# Minibinder designs for a Paenibacillus TetR-like C-terminal domain-containing protein

Target sequence: MNRQTFYYHFQDIYDLLGWIYITEALGAIQNNKSYATWQQGLLIILEYVESNKALCMNTCRSLGKEHLEMFLNQVLFELLSNVINEVSDSRAISEKDKTFIVQFYSHAFAGTLLDWIEDGMKTPCEAIVNHIIRLMDGRFMDAVERFKN

Starting binder: PKEIAKAFIAFLKAAMKELVAKIIEIENKEDKDDEDRKELEELFEELYRAAEELEEVIEEIEE

A model of the two together, with the target as the first chain:
């Protein structure tokens, strides 16, 4: 029995679950984080959540909701950071401004996905992704242009 | 060796997700009885063992 070893690394079961989700989801999207492929990366994230549907919904309705939200934000931040870095000129836009743009959209995407999970994931993954794509058409480029020095 | 260790890590992650799912399901019950409490103890013991195995495998990869 190694209860002490567990709590040395994780505060609770939701912290462990978050770590599992992050490491699995980041692995799954590693080849789909570019400006040309981020839409597939996003779909992979939603499909990962859907493949863990009962667990995610139960977590959302428990004390673990904030851990689920943190997972979504972290994975989406990784996805969107790669996109923004690709479309930006590092001399034209500061790292602080890139982080702000990425964090802003990461929260928006995460909130949308969290609501979808909380409502029972009734809308198909493809439909959620397609709405986000339509909303985001040209917006990454526009954001970078507006923050250029 | 590194590919075998990665496969074992994936297996442990899947097992731990299943254990956590059962734990959350029981913890969400409104009226838990003694049988539920015993099952929780067993699930946590299994979870702690799986976490220890995971730590050992990760340390082996990092060497």
């Amino acid at each position: 029995m190694n209860r002490q070893t567990f709590y040395y690394h994780f505060q609770d079961i939701y912290d462990l679950l978050g770590w599992i989700y992050i490491t699995e989801a980041l692995g799954a999207i590693q080849n789909n984080k570019s400006y040309a492929t981020w839409q597939q990366g996003l779909l992979i994230i939603l499909e990962y959540v859907e493949s863990n549907k009962a667990l995610c919904m139960n977590t959302c309705r428990s004390l673990g909701k904030e851990h689920l939200e943190m997972f979504l934000n972290q994975v989406l931040f990784e996805l969107l950071s790669n996109v923004i870095n690709e479309v930006s000129d590092s001399r034209a836009i500061s790292e602080k401004d890139k982080t702000f743009i990425v964090q802003f959209y990461s929260h928006a995407f995460a909130g949308t996905l969290l609501d979808w999970i909380e409502d029972g994931m009734k809308t198909p993954c493809e439909a959620i992704v397609n709405h986000i794509i339509r909303l985001m058409d040209g917006r990454f480029m526009d954001a970078v242009e507006r923050f250029k020095n | 060796p590194k590919e075998i260790a990665k496969a074992f890590i994936a297996f442990l992650k899947a097992a731990m997700k299943e254990l956590v799912a059962k734990i959350i399901e029981i913890e969400n019950k409104e009226d838990k009885d003694d049988e539920d409490r015993k099952e929780l103890e067993e699930l946590f013991e299994e979870l702690y063992r799986a976490a220890e195995e995971l730590e050992e495998v990760i340390e082996e990869i990092e060497e």

All structures and effects on binding described here are computed predictions, and none has been tested by experiment.

## E45I/Y48M

With E45I/Y48M, the design ranks worse than the starting binder, which remains the running best. Both swaps lie in the binder's second helix. Tyr48 rests against the target's Asn2, Arg3, Phe6 and Tyr7 and hydrogen-bonds to Tyr7, whereas methionine keeps no lasting contact. Ile45 gives up only the glutamate's faint touch on target Met1, so losing the broad aromatic ring is the likelier cause.

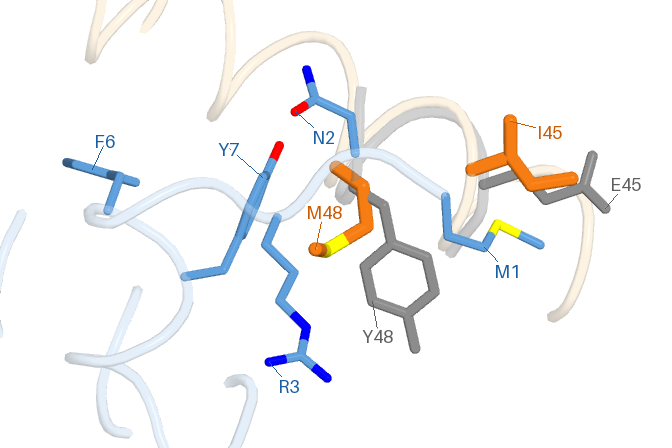
Y48M and E45I beside target Met1, Asn2, Arg3, Phe6 and Tyr7, with old side chains in gray, new ones in orange and target residues in blue. Only one of the repeated predictions is pictured each time, with dashes for its possible hydrogen bonds; some don't hold up in repeat predictions, and the text doesn't count them.

## K13Y/N28H

The calculation strongly disfavors K13Y/N28H, both in the first helix. Binder Lys13 lies along target Trp19, Ile20 and Glu24 and hydrogen-bonds to Thr23. Tyrosine stays in that area but loses the bond and the Trp19 contact. His28, like the asparagine before it, only grazes the target. The binder's Glu55 and Ile58 also lose their hold on target His9 and Trp19. A flexible, positive side chain may suit position 13 better than a rigid ring, though the swaps are not tested separately.

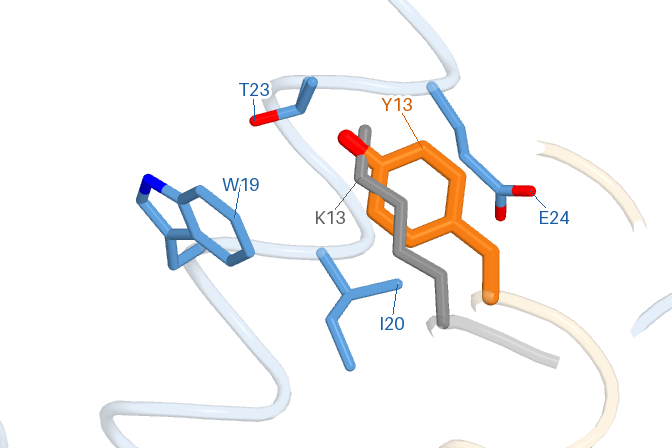
K13Y with target Trp19, Ile20, Thr23 and Glu24.

## F44H/E45D

F44H/E45D leaves the ranking about where it was, and the starting binder is kept. In the second helix, Phe44 leans on target Ile13, while the more polar histidine just brushes Ile13 and Tyr7. Asp45 makes no persistent contact. Other contacts rearrange, with binder Ala51 reaching target Phe6, so either Phe44 contributes little or its loss is offset.

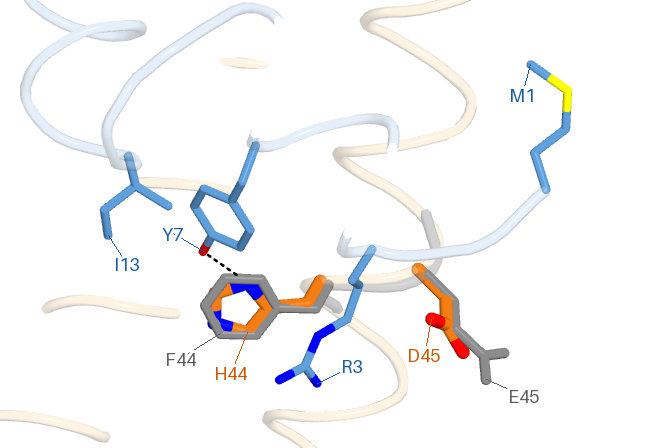
F44H and E45D near target Met1, Arg3, Tyr7 and Ile13.

## V20I/A21N

The modelled interaction gets stronger with V20I/A21N, and this design becomes the running best. In the first helix, Val20 contacts target Ile13, while the longer isoleucine settles against the hydrophobic Leu16 and Leu17. Ala21 hardly reaches target Leu55, but asparagine rests on it and hydrogen-bonds to Asn58. Binder Glu25 also gains a bond to Asn58, while binder Leu47 loses target Phe6. Closer nonpolar packing and the new polar pairing could both contribute.

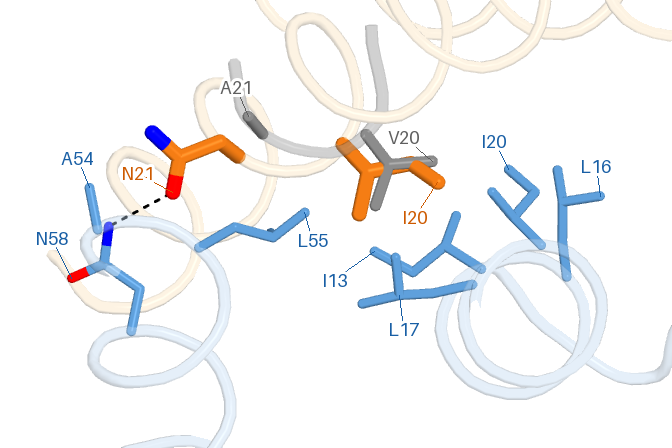
V20I and A21N among target Ile13, Leu16, Leu17, Ile20, Ala54, Leu55 and Asn58.

## N28L/L47V

N28L/L47V is superior by the score and is carried forward. At the end of the first helix, Asn28 only skims target Asn58, Arg61 and Ser62, and leucine sits firmly against them, plausibly using the nonpolar stem of the arginine. In the second helix, shortening Leu47 to valine trades target Leu16 for Ile13. The binder also shifts on the target, so the gain cannot be assigned to either swap.

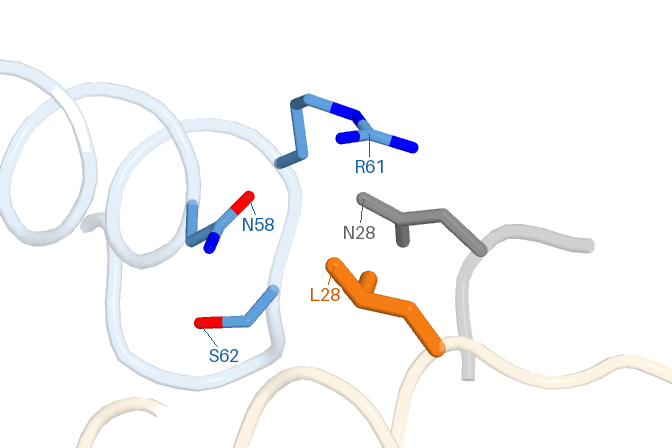
N28L against target Asn58, Arg61 and Ser62.

## M16F/L28E

By the model, M16F/L28E is less likely to bind than the running best, and it is dropped. Phe16, in the first helix, meets the same target residues as the methionine, Leu16 and Ile20. Glu28 keeps target Ser62 but loses Asn58 and Arg61, forming no salt bridge despite its charge. The binder moves, gaining some contacts while its Ile58 leaves target Trp19. The stiffer ring at 16 or the reduced packing at 28 could be responsible.

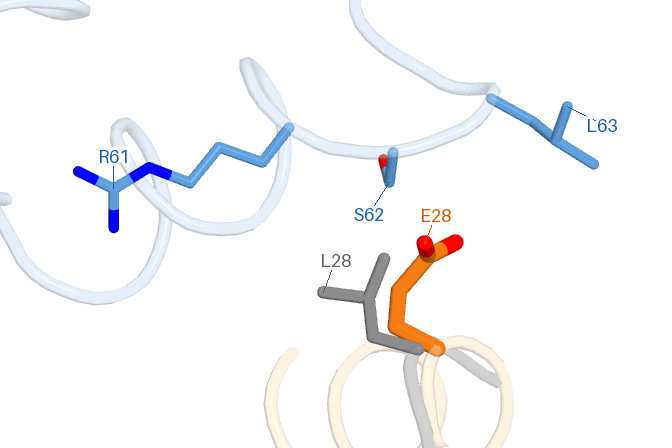
L28E near target Arg61, Ser62 and Leu63, with the old binder superimposed on the new pose.

## F44Y/E45D

The score is essentially unchanged by F44Y/E45D, so the running best stands. Binder Phe44 at this stage touches target His9, Phe10 and Ile13, and tyrosine retains only Ile13. Asp45 comes marginally within reach of target Arg3. As with histidine earlier, position 44 appears to tolerate a more polar ring.

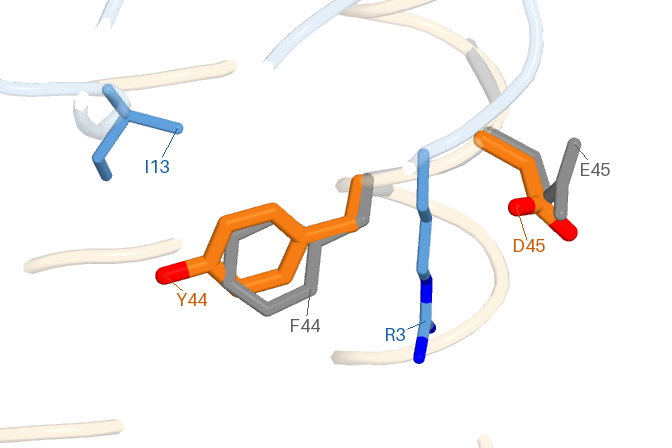
F44Y and E45D near target Arg3 and Ile13, with the old binder overlaid on the new pose.

## I24Y/L54I

I24Y/L54I ranks far worse and is not kept. Ile24, in the first helix, fits against target Tyr14 and Asn58, and tyrosine extends this to Leu17, Leu55, Thr59 and Ser62. In the second helix, Ile54 preserves the leucine's contact with target Trp19. Binder Leu28 loses target Ser62, but the contacts do not explain so large a drop. The tyrosine may crowd its site, or the β-branched isoleucine may sit poorly in the helix.

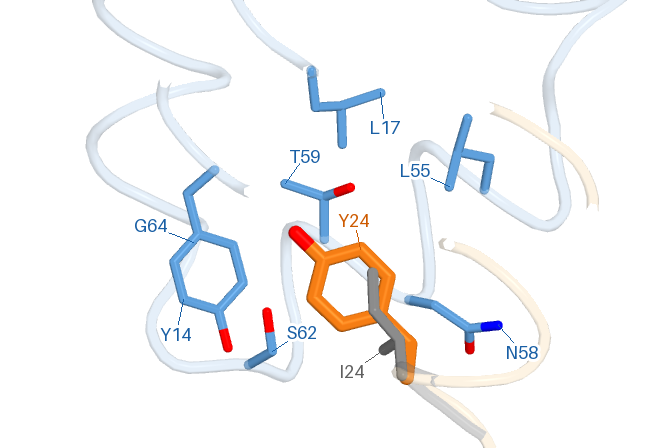
I24Y among target Tyr14, Leu17, Leu55, Asn58, Thr59, Ser62 and Gly64, with the old binder superimposed on the new pose.

## A51V/E55F

The calculation favors A51V/E55F, making it the new running best. Both swaps add hydrophobic bulk to the second helix. Ala51 scarcely meets target Leu16, whereas valine nestles among Phe6, Phe10 and Leu16. Glu55 has no stable partner by this stage, and phenylalanine lies against target His9 and Phe10. The binder resettles, bringing its Ile20, Val47 and Tyr48 onto target Leu16, Phe6 and Arg3, respectively. Together the swaps seem to cover a largely aromatic patch that was underused.

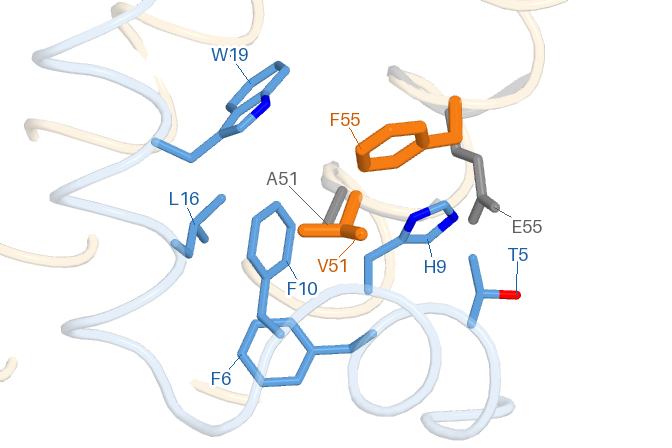
A51V and E55F with target Thr5, Phe6, His9, Phe10, Leu16 and Trp19, the old binder overlaid on the new pose.

## E45K/R49F

E45K/R49F ranks level with the running best and is not adopted. Binder Glu45 now rests on target Met1, a contact lysine does not maintain. Replacing binder Arg49 with phenylalanine exchanges a slight touch on Met1 for one on Asn2. Even a charge reversal makes little difference, which suggests these positions are peripheral.

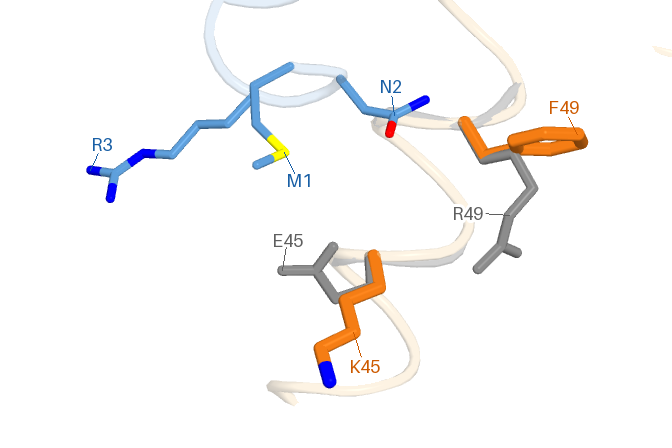
E45K and R49F beside target Met1, Asn2 and Arg3.

## K13R/V51D

With K13R/V51D, the modelled interaction gets much weaker, and the swaps are discarded. Arg13 keeps the positive charge but, like tyrosine earlier, loses target Trp19 and the hydrogen bond to Thr23. Asp51 retains target Leu16 but loses Phe6 and Phe10, and it places a carboxylate on a nonpolar surface, where shedding water is costly. Binder Met16 and Ile20 also leave target Leu16, and Val47 leaves Phe6, despite some new contacts along the first helix. Either swap could account for the decline.

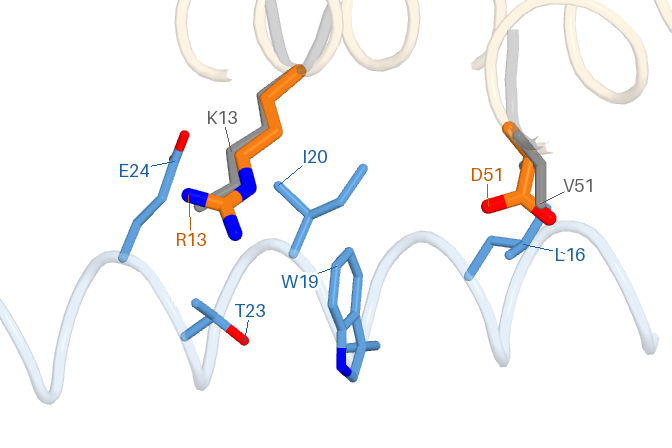
K13R and V51D with target Leu16, Trp19, Ile20, Thr23 and Glu24, the old binder superimposed on the new pose.

## R49A/E52D

The calculation is indifferent to R49A/E52D, and the running best is unchanged. Ala49 gives up the arginine's marginal contact with target Met1. Binder Glu52 leans on target Thr5, while the shorter aspartate hydrogen-bonds to it and touches Asn2. The new bond brings no net gain, perhaps because water competes for it at the interface edge.

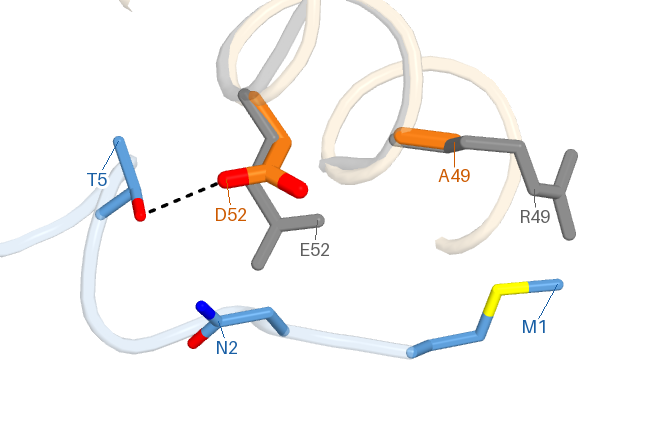
E52D and R49A near target Met1, Asn2 and Thr5.

## K17S/L28F

K17S/L28F is far inferior by the score and is set aside. Lys17, in the first helix, lays its hydrocarbon stem on target Ile20 and Leu55, forms a salt bridge with Glu24 and hydrogen-bonds to Asn52. Serine is too short to keep more than glancing contacts. Binder Lys13 picks up a salt bridge to Glu24, while binder Glu27 loses its bond to target Tyr14. Phe28 keeps the leucine's contact with target Arg61 and adds Ser62, so the missing lysine is the more probable cause.

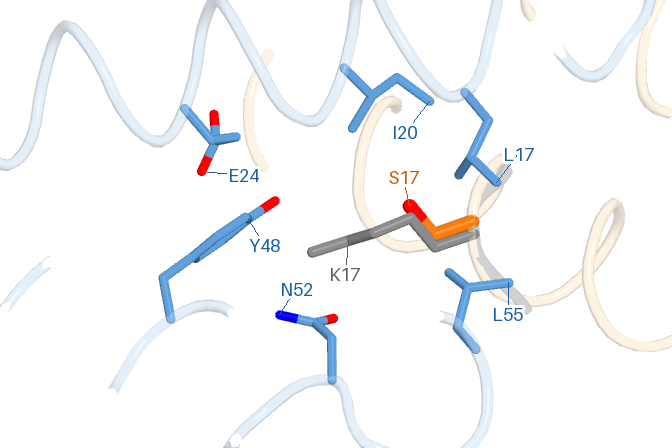
K17S with target Leu17, Ile20, Glu24, Tyr48, Asn52 and Leu55.

## E45L/Y48W

By the model, E45L/Y48W is about as likely to bind as the running best, which stays in place. Binder Trp48 keeps target Arg3 and Phe6 and adds Asn2, but loses Tyr7 and its hydrogen bond. Leu45 lets go of target Met1. Set beside the earlier methionine, this suggests that an aromatic face at 48 matters more than the hydroxyl.

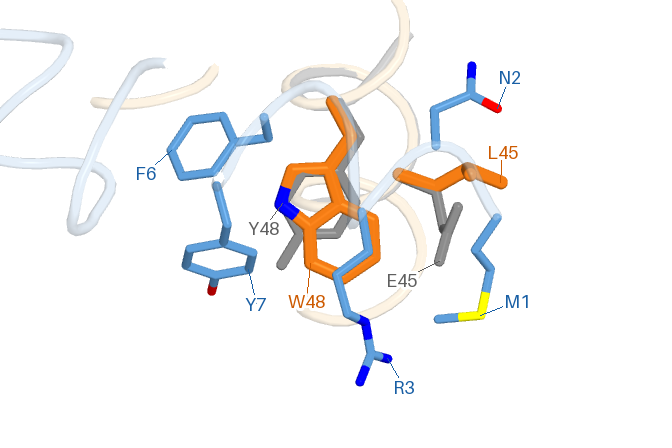
Y48W and E45L beside target Met1, Asn2, Arg3, Phe6 and Tyr7.

## R49F/E52H

No real change in rank follows R49F/E52H, and neither swap is retained. Binder Phe49 again only brushes target Asn2, and His52 takes the glutamate's place against Thr5, so a negative charge seems unnecessary there. Binder Tyr48 loses its hydrogen bond to target Tyr7, another sign that this bond is dispensable.

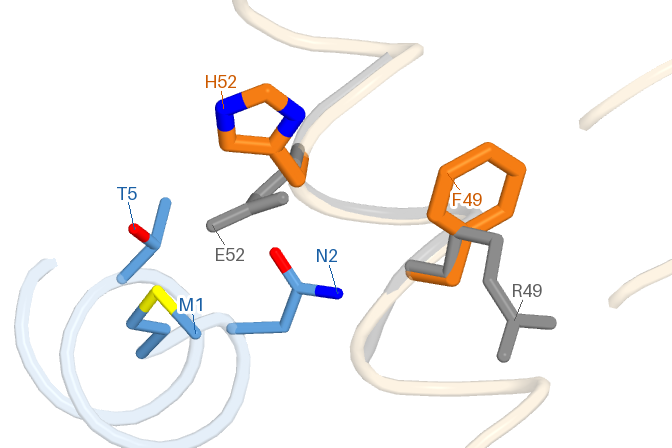
E52H and R49F near target Met1, Asn2 and Thr5.

## L28V/R49Q

L28V/R49Q scores much the same as the running best and does not replace it. The shorter Val28 has only a light touch on target Arg61, while binder Gln49 gains a hydrogen bond to target Asn2. Both effects may be small, or they may cancel.

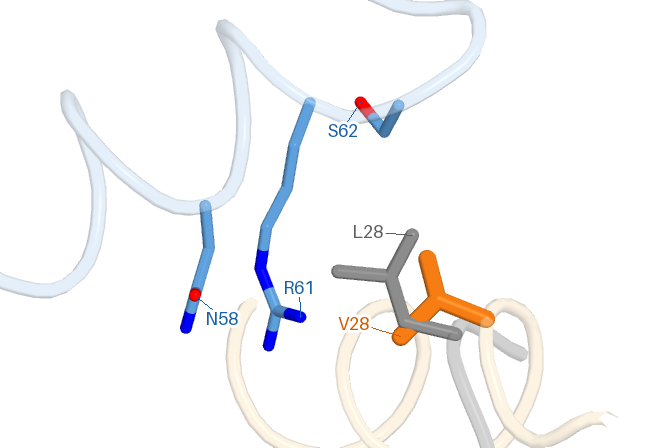
L28V near target Asn58, Arg61 and Ser62.

## The resulting binder

The best design overall carries V20I/A21N/N28L/L47V/A51V/E55F. It ranks far better than the starting binder, and its interface is predicted with confidence.

Final sequence: PKEIAKAFIAFLKAAMKELINKIIEIELKEDKDDEDRKELEELFEEVYRAVEELFEVIEEIEE

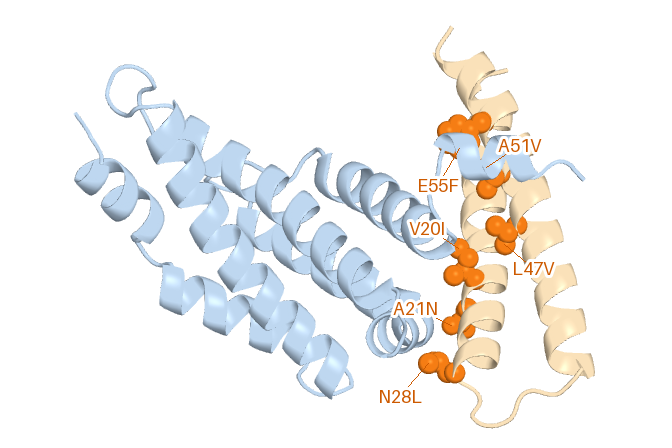
The final complex, with the target in pale blue, the binder in pale orange and side chains that differ from the start as orange spheres.

## What the target wants

The predictions favor hydrophobic coverage from both helices, although the paired swaps leave each individual contribution an inference. In the first helix, binder Met16, Ile20, Ile23 and Ile24 cover target Ile13, Tyr14, Leu16, Leu17 and Ile20, with leucine or valine at 28 near Arg61. In the second, binder Val47, Val51 and Phe55 cover the patch around target Phe6, His9 and Phe10, while Leu54 and Ile58 meet Trp19. Position 48 is best served by a large aromatic residue, either tyrosine or tryptophan.

The favored polar residues combine packing with hydrogen bonding: binder Lys13 at target Trp19 and Thr23, Lys17 at Glu24 and Asn52, and Asn21 at Leu55 and Asn58. Binder positions 44, 45, 49 and 52 accept varied side chains with little predicted effect.

The calculations argue against replacing either lysine, removing the ring at 48, or putting a negative charge at 51 or, less certainly, at 28. Added bulk at 16 or 24 also appears only in designs that rank worse, even when it reaches more of the target.